Engineer: Which surface of the target, the molybdopterin synthase catalytic subunit from an unclassified Helicobacter, does this minibinder cover?

Target: MALETGGILLHEPQSSELLIFEGALELLTLYERWNSFAQKNNYGAVINFSGIVRQESEMNKEEDGLYFEIYEPLLVKWFDSWQEKLKQKGAFLCMAHSKGFVGVGQSSFSVSILSSKRSTALQSIEEFVEDFKANAPIWKYDQISHQRFFAKARSQSIAGSGLFGELTYLDSESNNEESNTEENK

Starting binder: MKLTDEDIERLFGDPRKRFTAEEVREIFRKYDNKMDVIKAAREQLSDDSFNNFLAAAGLPPFEPR

Predicted complex (target, then binder):
Amino acid sequence: MALETGGILLHEPQSSELLIFEGALELLTLYERWNSFAQKNNYGAVINFSGIVRQESEMNKEEDGLYFEIYEPLLVKWFDSWQEKLKQKGAFLCMAHSKGFVGVGQSSFSVSILSSKRSTALQSIEEFVEDFKANAPIWKYDQISHQRFFAKARSQSIAGSGLFGELTYLDSESNNEESNTEENK
Amino acid sequence: MKLTDEDIERLFGDPRKRFTAEEVREIFRKYDNKMDVIKAAREQLSDDSFNNFLAAAGLPPFEPR
């Protein structure tokens, strides 16, 4: 069911929620929603963390960014283990993540931890974000000039389509023959 | 045991490799963090081989659409 935030509720175990967005997050709307949960449930602390897609040196800030894939069955299991851990400390865990393309300057990941005491939220946020980076079943790809996303995904996913010669040759639309393509470094 | 870059090349260096259920069970027994294994497998294997790996692990297919 699509929410007013533009996200799709993927999982909502007790005292938590997990949202998935097609494309960039709407951070201000998410923060408004999650802060209202704190008021409604009389939590005394809210901590928010959001990741922003940074411009890499090769990226055009108006066209380029990251592409995200999510393996939802395991994301739900990973999130549930965290929401159980935090629930036992009296905290409410909110997370949103994008799938698909997210441009430079936009956000793909946001989390809020709501708790009665500030120490619970402050001590948990770092562990959560580090564990998310290490263990969440979410993959990111550079997307530059639209073609990098297409070539990477297509060359791997169509290995069985040998009828089309370009499909077996990695970057079918990659013309990225750079003058300085030394393998060293 | 921790999954190293050397292990990733040994396990997933052939993007078209097919896995048996026994192979996947052994991999999961050897390495402490199953998510590290699954993330590495996704990054190295073709979509078809990754879905074979997931099926051999008893997991649903990856449908990124």
């Amino acid at each position: 069911m699509a929410l007013e935030t533009g996200g799709i509720l993927l999982h909502e175990p007790q005292s938590s929620e997990l949202l998935i967005f097609e494309g960039a997050l709407e951070l201000l709307t998410l923060y408004e929603r999650w802060n209202s949960f704190a008021q409604k449930n009389n939590y005394g602390a809210v901590i928010n963390f959001s990741g922003i897609v940074r411009q890499e040196s090769e990226m055009n800030k108006e066209e380029d960014g990251l592409y995200f894939e999510i393996y939802e069955p395991l994301l739900v299991k990973w999130f549930d283990s965290w929401q159980e851990k935090l629930k036992q400390k009296g905290a409410f865990l909110c997370m949103a993540h994008s799938k698909g393309f997210v441009g430079v300057g936009q956000s793909s990941f946001s989390v809020s931890i709501l708790s009665s005491k500030r120490s619970t939220a402050l001590q948990s946020i770092e562990e959560f974000v580090e564990d998310f980076k290490a263990n969440a079943p979410i993959w990111k790809y550079d997307q530059i000039s639209h073609q990098r996303f297409f070539a990477k995904a297509r060359s791997q996913s169509i290995a069985g389509s040998g009828l089309f010669g370009e499909l077996t040759y990695l970057d079918s639309e990659s013309n990225n023959e750079e003058s300085n393509t030394e393998e060293n470094k | 045991m921790k999954l190293t870059d050397e292990d990733i090349e040994r396990l997933f260096g052939d993007p078209r490799k097919r896995f048996t259920a026994e192979e996947v069970r052994e991999i999961f027994r050897k390495y402490d963090n199953k998510m590290d294994v699954i993330k590495a497998a996704r990054e190295q294997l073709s979509d078809d081989s990754f879905n074979n790996f997931l099926a051999a692990a008893g997991l649903p297919p990856f449908e990124p659409r």

Analyst: A patch of strands and loops edged by helices, including the target's E69, Y71, L74 and W139. The binder meets it mainly with helix 3, helix 4 and the following loop. Any residue I number above 65 belongs to the target. All structures and outcomes here are computed, and none is confirmed by experiment.

Engineer: Does E43->I + Q44->R, in helix 3, give stronger binding than the starting design?

Analyst: Yes, predicted binding is far stronger, and this becomes the current lead. E43 rests only on the target's W139, whereas I43 also reaches Y141 and F150. A hydrophobic side chain plausibly suits these rings better than a carboxylate. R44 makes no steady contact, but neither mutation is tested alone.

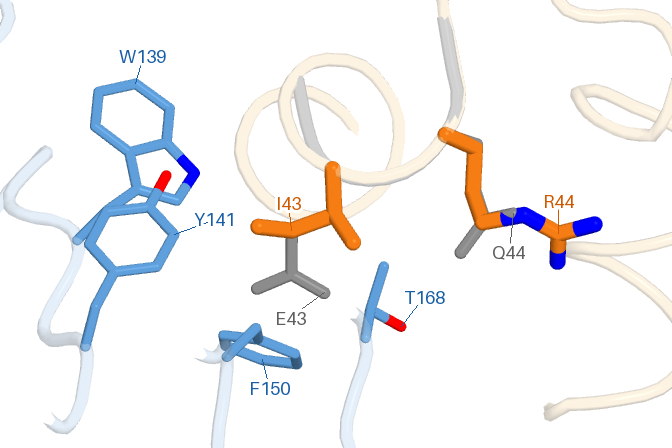
E43->I + Q44->R near the target's W139, Y141 and F150, with old side chains gray, new ones orange and target residues blue. These views use one predicted model apiece and draw its polar contacts as dashes; a bond that most other predictions lack is treated as absent in the text.

Engineer: How would binding shift with L54->Y in helix 4?

Analyst: It would likely weaken sharply. L54 lies against the target's Y71, and with tyrosine no reliable pose emerges. The larger, more polar ring may not fit.

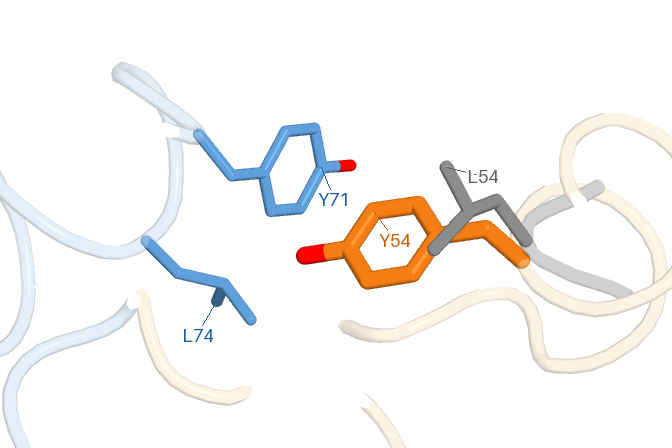
L54->Y beside the target's Y71 and L74.

Engineer: Does F53->W, next door, make the binder stick better?

Analyst: No, predicted binding stays roughly level, so the current lead stands. Neither ring touches the target steadily, though the binder's F62 slips off W139.

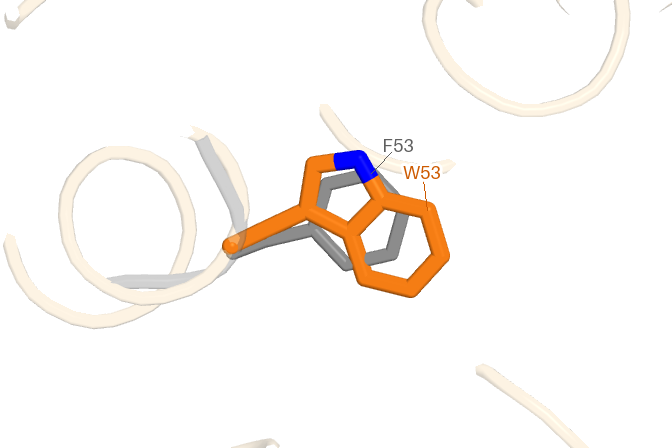
F53->W, with no target residue close enough to draw.

Engineer: Does K39->L in helix 3 favour binding or disfavour it?

Analyst: It disfavours it in the predictions. Leucine keeps the packing and backbone hydrogen bond with W139 and adds P137, but loses lysine's hydrogen bond to the target's A136 backbone. The binder's L59 also leaves L74. The extra packing apparently cannot make up for these losses.

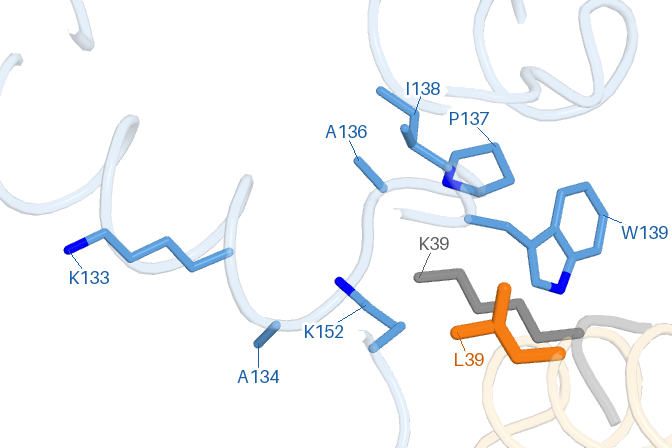
K39->L near the target's A136, P137 and W139.

Engineer: Does I8->W in helix 1 strengthen binding?

Analyst: Yes, stronger binding is predicted, and W8 joins I43 and R44 in the current lead. I8 has no steady contact, while the larger indole reaches the target's F150, probably extending the hydrophobic interface.

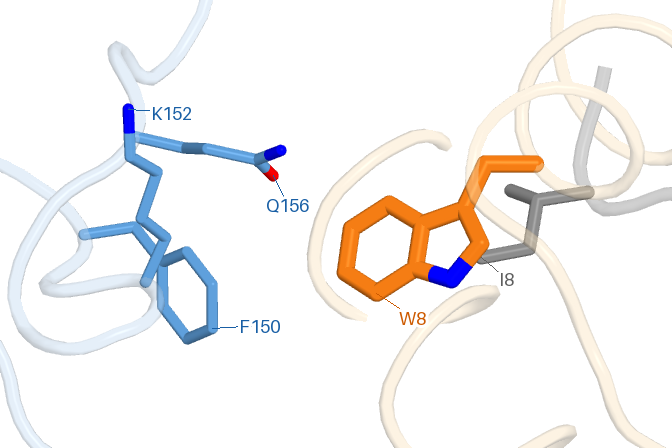
I8->W near the target's F150 and K152.

Engineer: What would R65->K do, at the binder's C-terminus?

Analyst: Predicted binding hardly moves, and it is not kept. Arginine only grazes the target, and lysine merely brushes its K99, so little seems at stake.

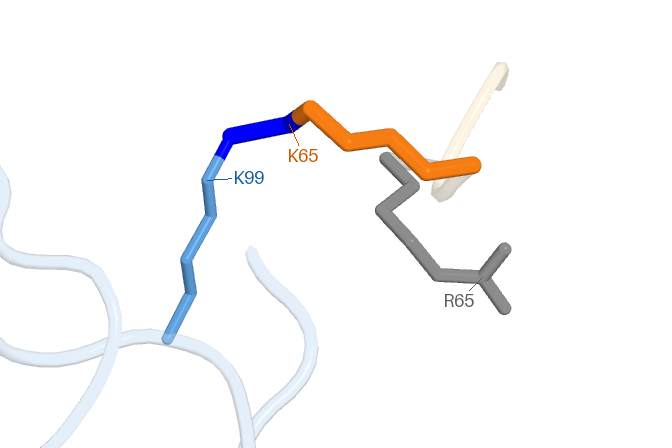
R65->K near the target's K99.

Engineer: Does I43->L improve the hold on the target?

Analyst: No, modelled binding is much worse. Leucine keeps W139 and F150 but loses Y141. As the pose shifts, the binder's W8 leaves F150, though its P64 meets E69. These side chains are isomers, so shape seems to matter as well as hydrophobicity.

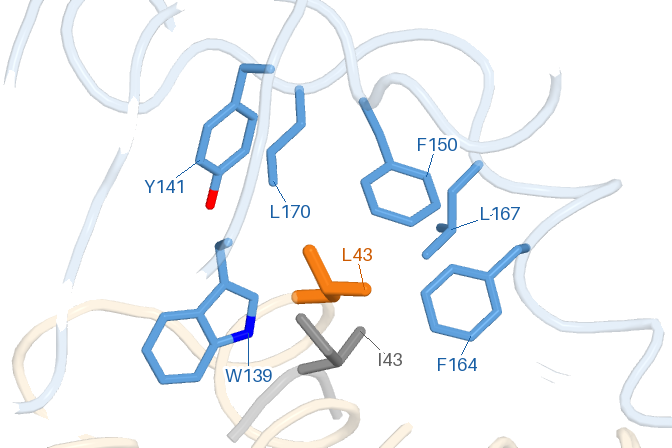
I43->L beside the target's W139, Y141 and F150.

Engineer: Does K39->A + R42->K + P60->E, spanning helix 3 and the C-terminal loop, help or hurt?

Analyst: It hurts predicted binding badly. A39 loses the hydrogen bonds to A136 and W139, and the binder's I38 and I43 come off W139. K42 keeps the E69 salt bridge and adds a hydrogen bond to Y141, while E60 retains proline's contacts. That points toward A39, without isolating it.

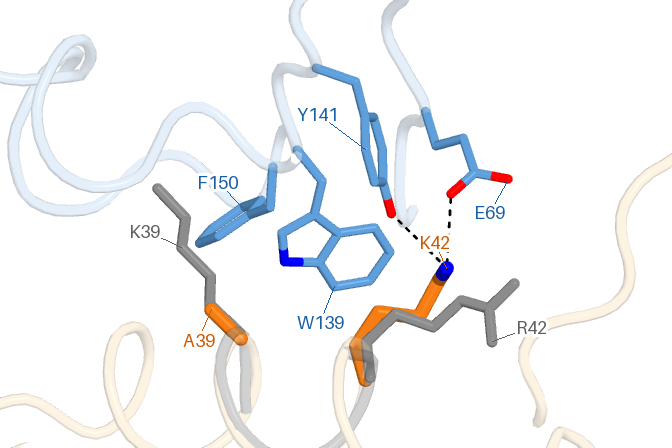
K39->A + R42->K near the target's E69, W139, Y141 and F150.

Engineer: Does P60->S bind more strongly than the current lead?

Analyst: No, predicted binding weakens. Serine preserves the backbone hydrogen bond to the target's Y71 but loses proline's packing on P73, and the binder's W8 leaves F150. Proline may both fit against P73 and stiffen the loop.

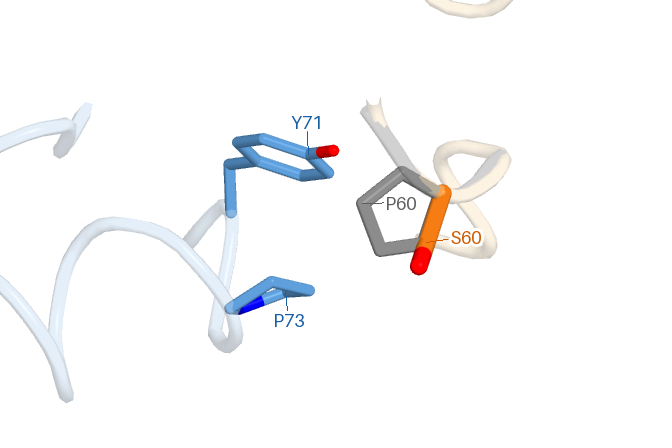
P60->S beside the target's Y71 and P73.

Engineer: How would binding respond to I38->L + I43->R in helix 3?

Analyst: It would likely fall steeply. L38 only skims L74 and W139, where isoleucine packs on W139. R43 abandons the aromatic cluster, which probably suits a long, charged side chain poorly. The binder's K39 also loses its backbone bond to W139, and W8 leaves F150.

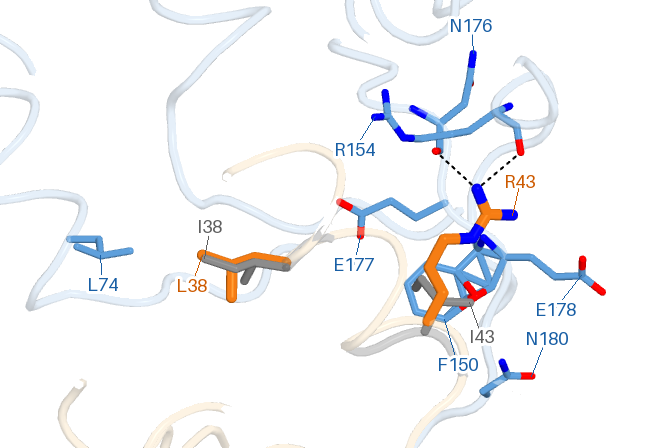
I38->L + I43->R with the target's L74, F150 and R154.

Engineer: Does D36->L + K39->F + P60->F make the binder stick better?

Analyst: No, predicted binding is far worse, with no dependable pose. D36, in helix 3, only brushes A134, but K39 and P60 both hydrogen-bond to the target. Bulky rings may disrupt either site.

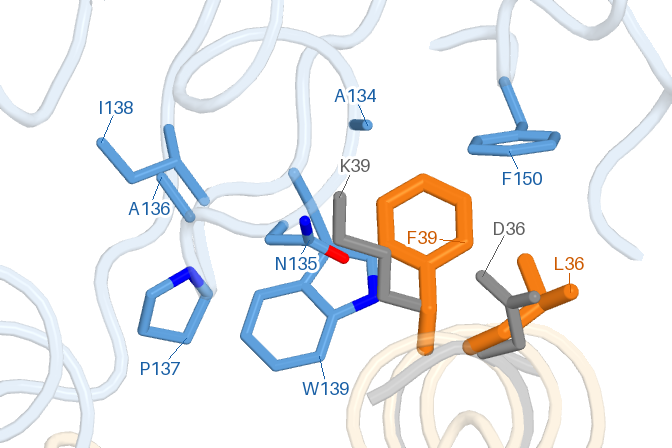
D36->L + K39->F near the target's A134, A136 and W139.

Engineer: Is D47->E + L59->I + R65->L favourable or unfavourable?

Analyst: Strongly unfavourable in the predictions, which give no settled pose. D47 in helix 4 and R65 hardly engage the target, while L59 in the loop packs on L74. Altered branching at 59 is a suspect, but the effects cannot be separated.

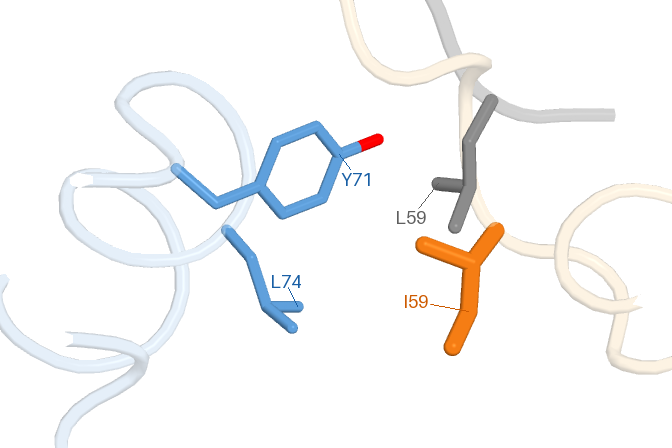
L59->I beside the target's Y71 and L74.

Engineer: Does P60->F alone strengthen binding?

Analyst: No, predicted binding drops sharply, with no trustworthy pose. Phenylalanine may crowd Y71 and P73 or reshape the loop. This mutation alone could account for the earlier result with D36->L + K39->F + P60->F.

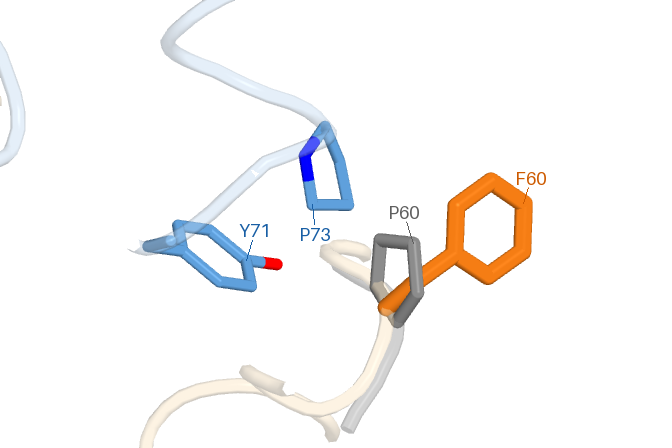
P60->F beside the target's Y71 and P73.

Engineer: How would F62->K, in the same loop, shift binding?

Analyst: It would likely weaken greatly. F62 lies against the target's E69 and Y71, and lysine yields no convincing pose. Although it could in principle pair with E69, the ring's packing seems more valuable.

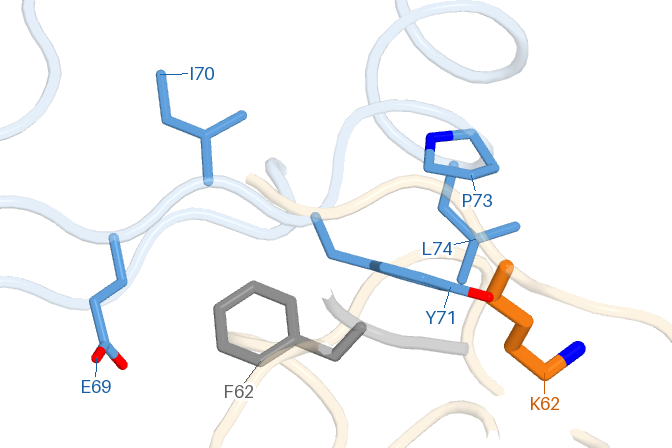
F62->K near the target's E69, I70 and Y71.

Engineer: Does D7->A + K34->G + I38->F, across helices 1 and 3, improve the hold?

Analyst: Yes, predicted binding improves, and all three enter the current lead. I38 packs only on W139, while F38 bridges Y71, L74 and W139. The binder's K39 gains a hydrogen bond to the I138 backbone, though W8 leaves F150 and M35 leaves L74. Positions 7 and 34 make no steady contact before or after, so F38 is the likely contributor, though it is not isolated.

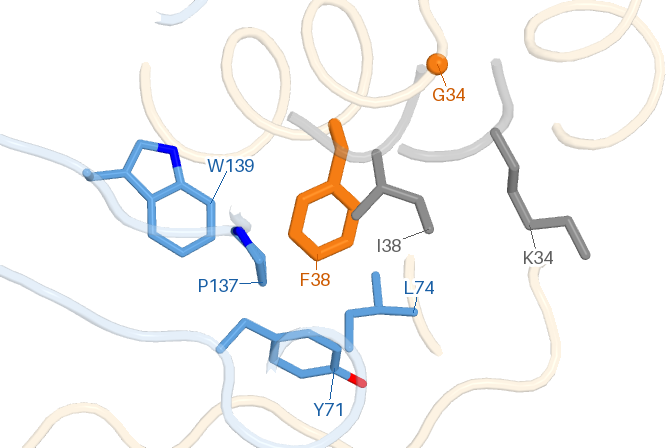
K34->G + I38->F with the target's Y71, L74, P137 and W139.

Engineer: Does K39->M + R42->E + I43->Y favour binding or disfavour it?

Analyst: It heavily disfavours predicted binding, leaving no reliable pose. Methionine lacks lysine's hydrogen-bonding amine, glutamate replaces the salt-bridge partner of the target's E69 with a like charge, and tyrosine may overfill the space at 43. Any could contribute.

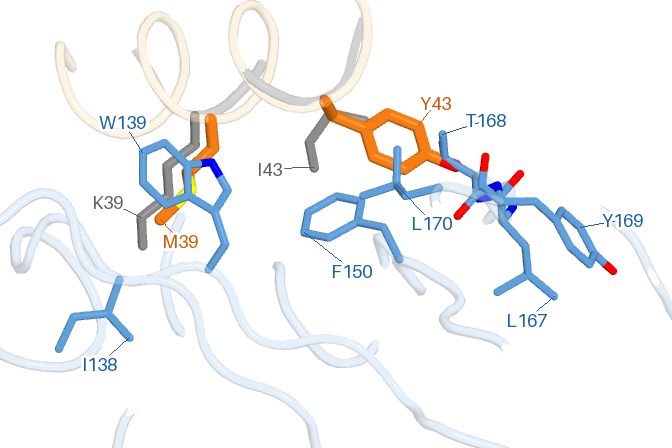
K39->M + I43->Y near the target's I138, W139 and F150.

Engineer: Does T4->I + R42->W + F62->M bind more strongly than the current lead?

Analyst: No, predicted binding is much weaker. W42 packs broadly, from E69 to W139, but forfeits the salt bridge, and M62 keeps only Y71. The binder's F38 loses W139, K39 loses its backbone bond there, and I43 loses Y141. Position 4, near the N-terminus, has no steady contact either way. The indole may gain its contacts at its neighbours' expense.

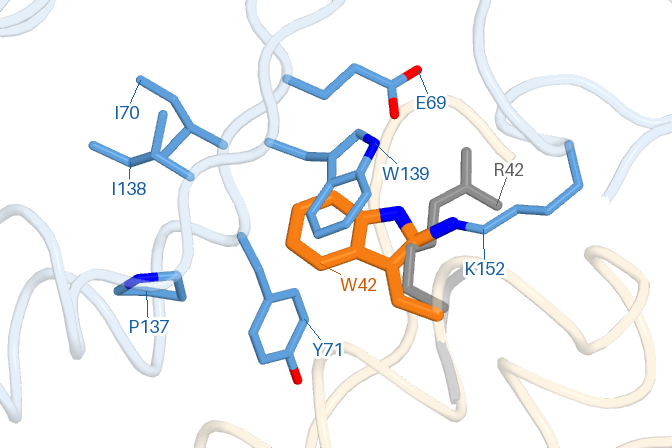
R42->W with the target's E69, Y71, P137 and W139.

Engineer: How would binding shift with N33->V + F38->I + R42->M?

Analyst: It would likely weaken severely, as no dependable pose appears. N33, in the loop before helix 3, only skims A134 and N135. Giving up F38's ring and R42's charge seems more consequential, though their shares are unknown.

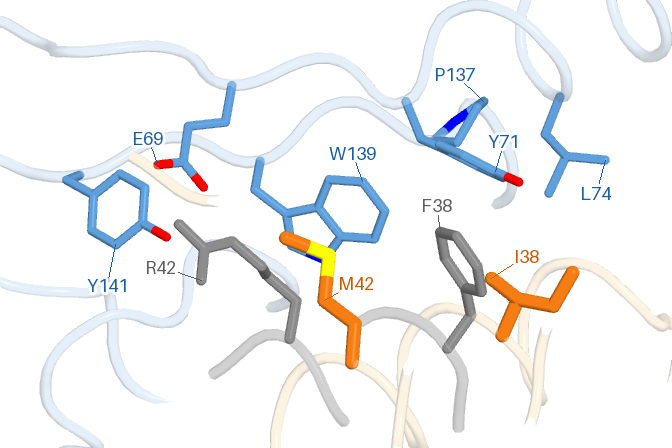
F38->I + R42->M near the target's E69, Y71, L74 and W139.

Engineer: Which design is best overall?

Analyst: The one carrying D7->A + I8->W + K34->G + I38->F + E43->I + Q44->R, predicted to bind far better than the start, with a confidently modelled interface. Its W8 now packs on the target's K152, which also forms a salt bridge with the binder's D5.

Final binder: MKLTDEAWERLFGDPRKRFTAEEVREIFRKYDNGMDVFKAARIRLSDDSFNNFLAAAGLPPFEPR

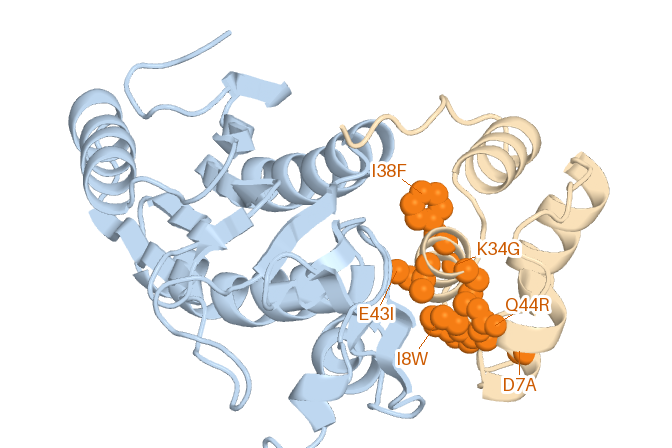
The final complex, with the target pale blue, the binder pale orange and side chains that differ from the start as orange spheres.

Engineer: What does this target want from a binder?

Analyst: The predictions favour well-fitted hydrophobic packing around the target's W139 and Y71. On the binder, that means isoleucine at 43, probably phenylalanine at 38, and tryptophan at 8 reaching the edge of the site. L54, L59, P60 and F62 cover the stretch from E69 to L74, while M35 and F50 add packing that these designs leave untested.

They also favour polar anchors: lysine at 39 for the target's backbone around A136, and probably a positive charge at 42 facing E69. They disfavour leucine at 39 or 43, tyrosine at 54, serine or phenylalanine at 60, and lysine at 62. Conservative swaps at 53 and 65 make little predicted difference, but within the interface even an isomer can be costly.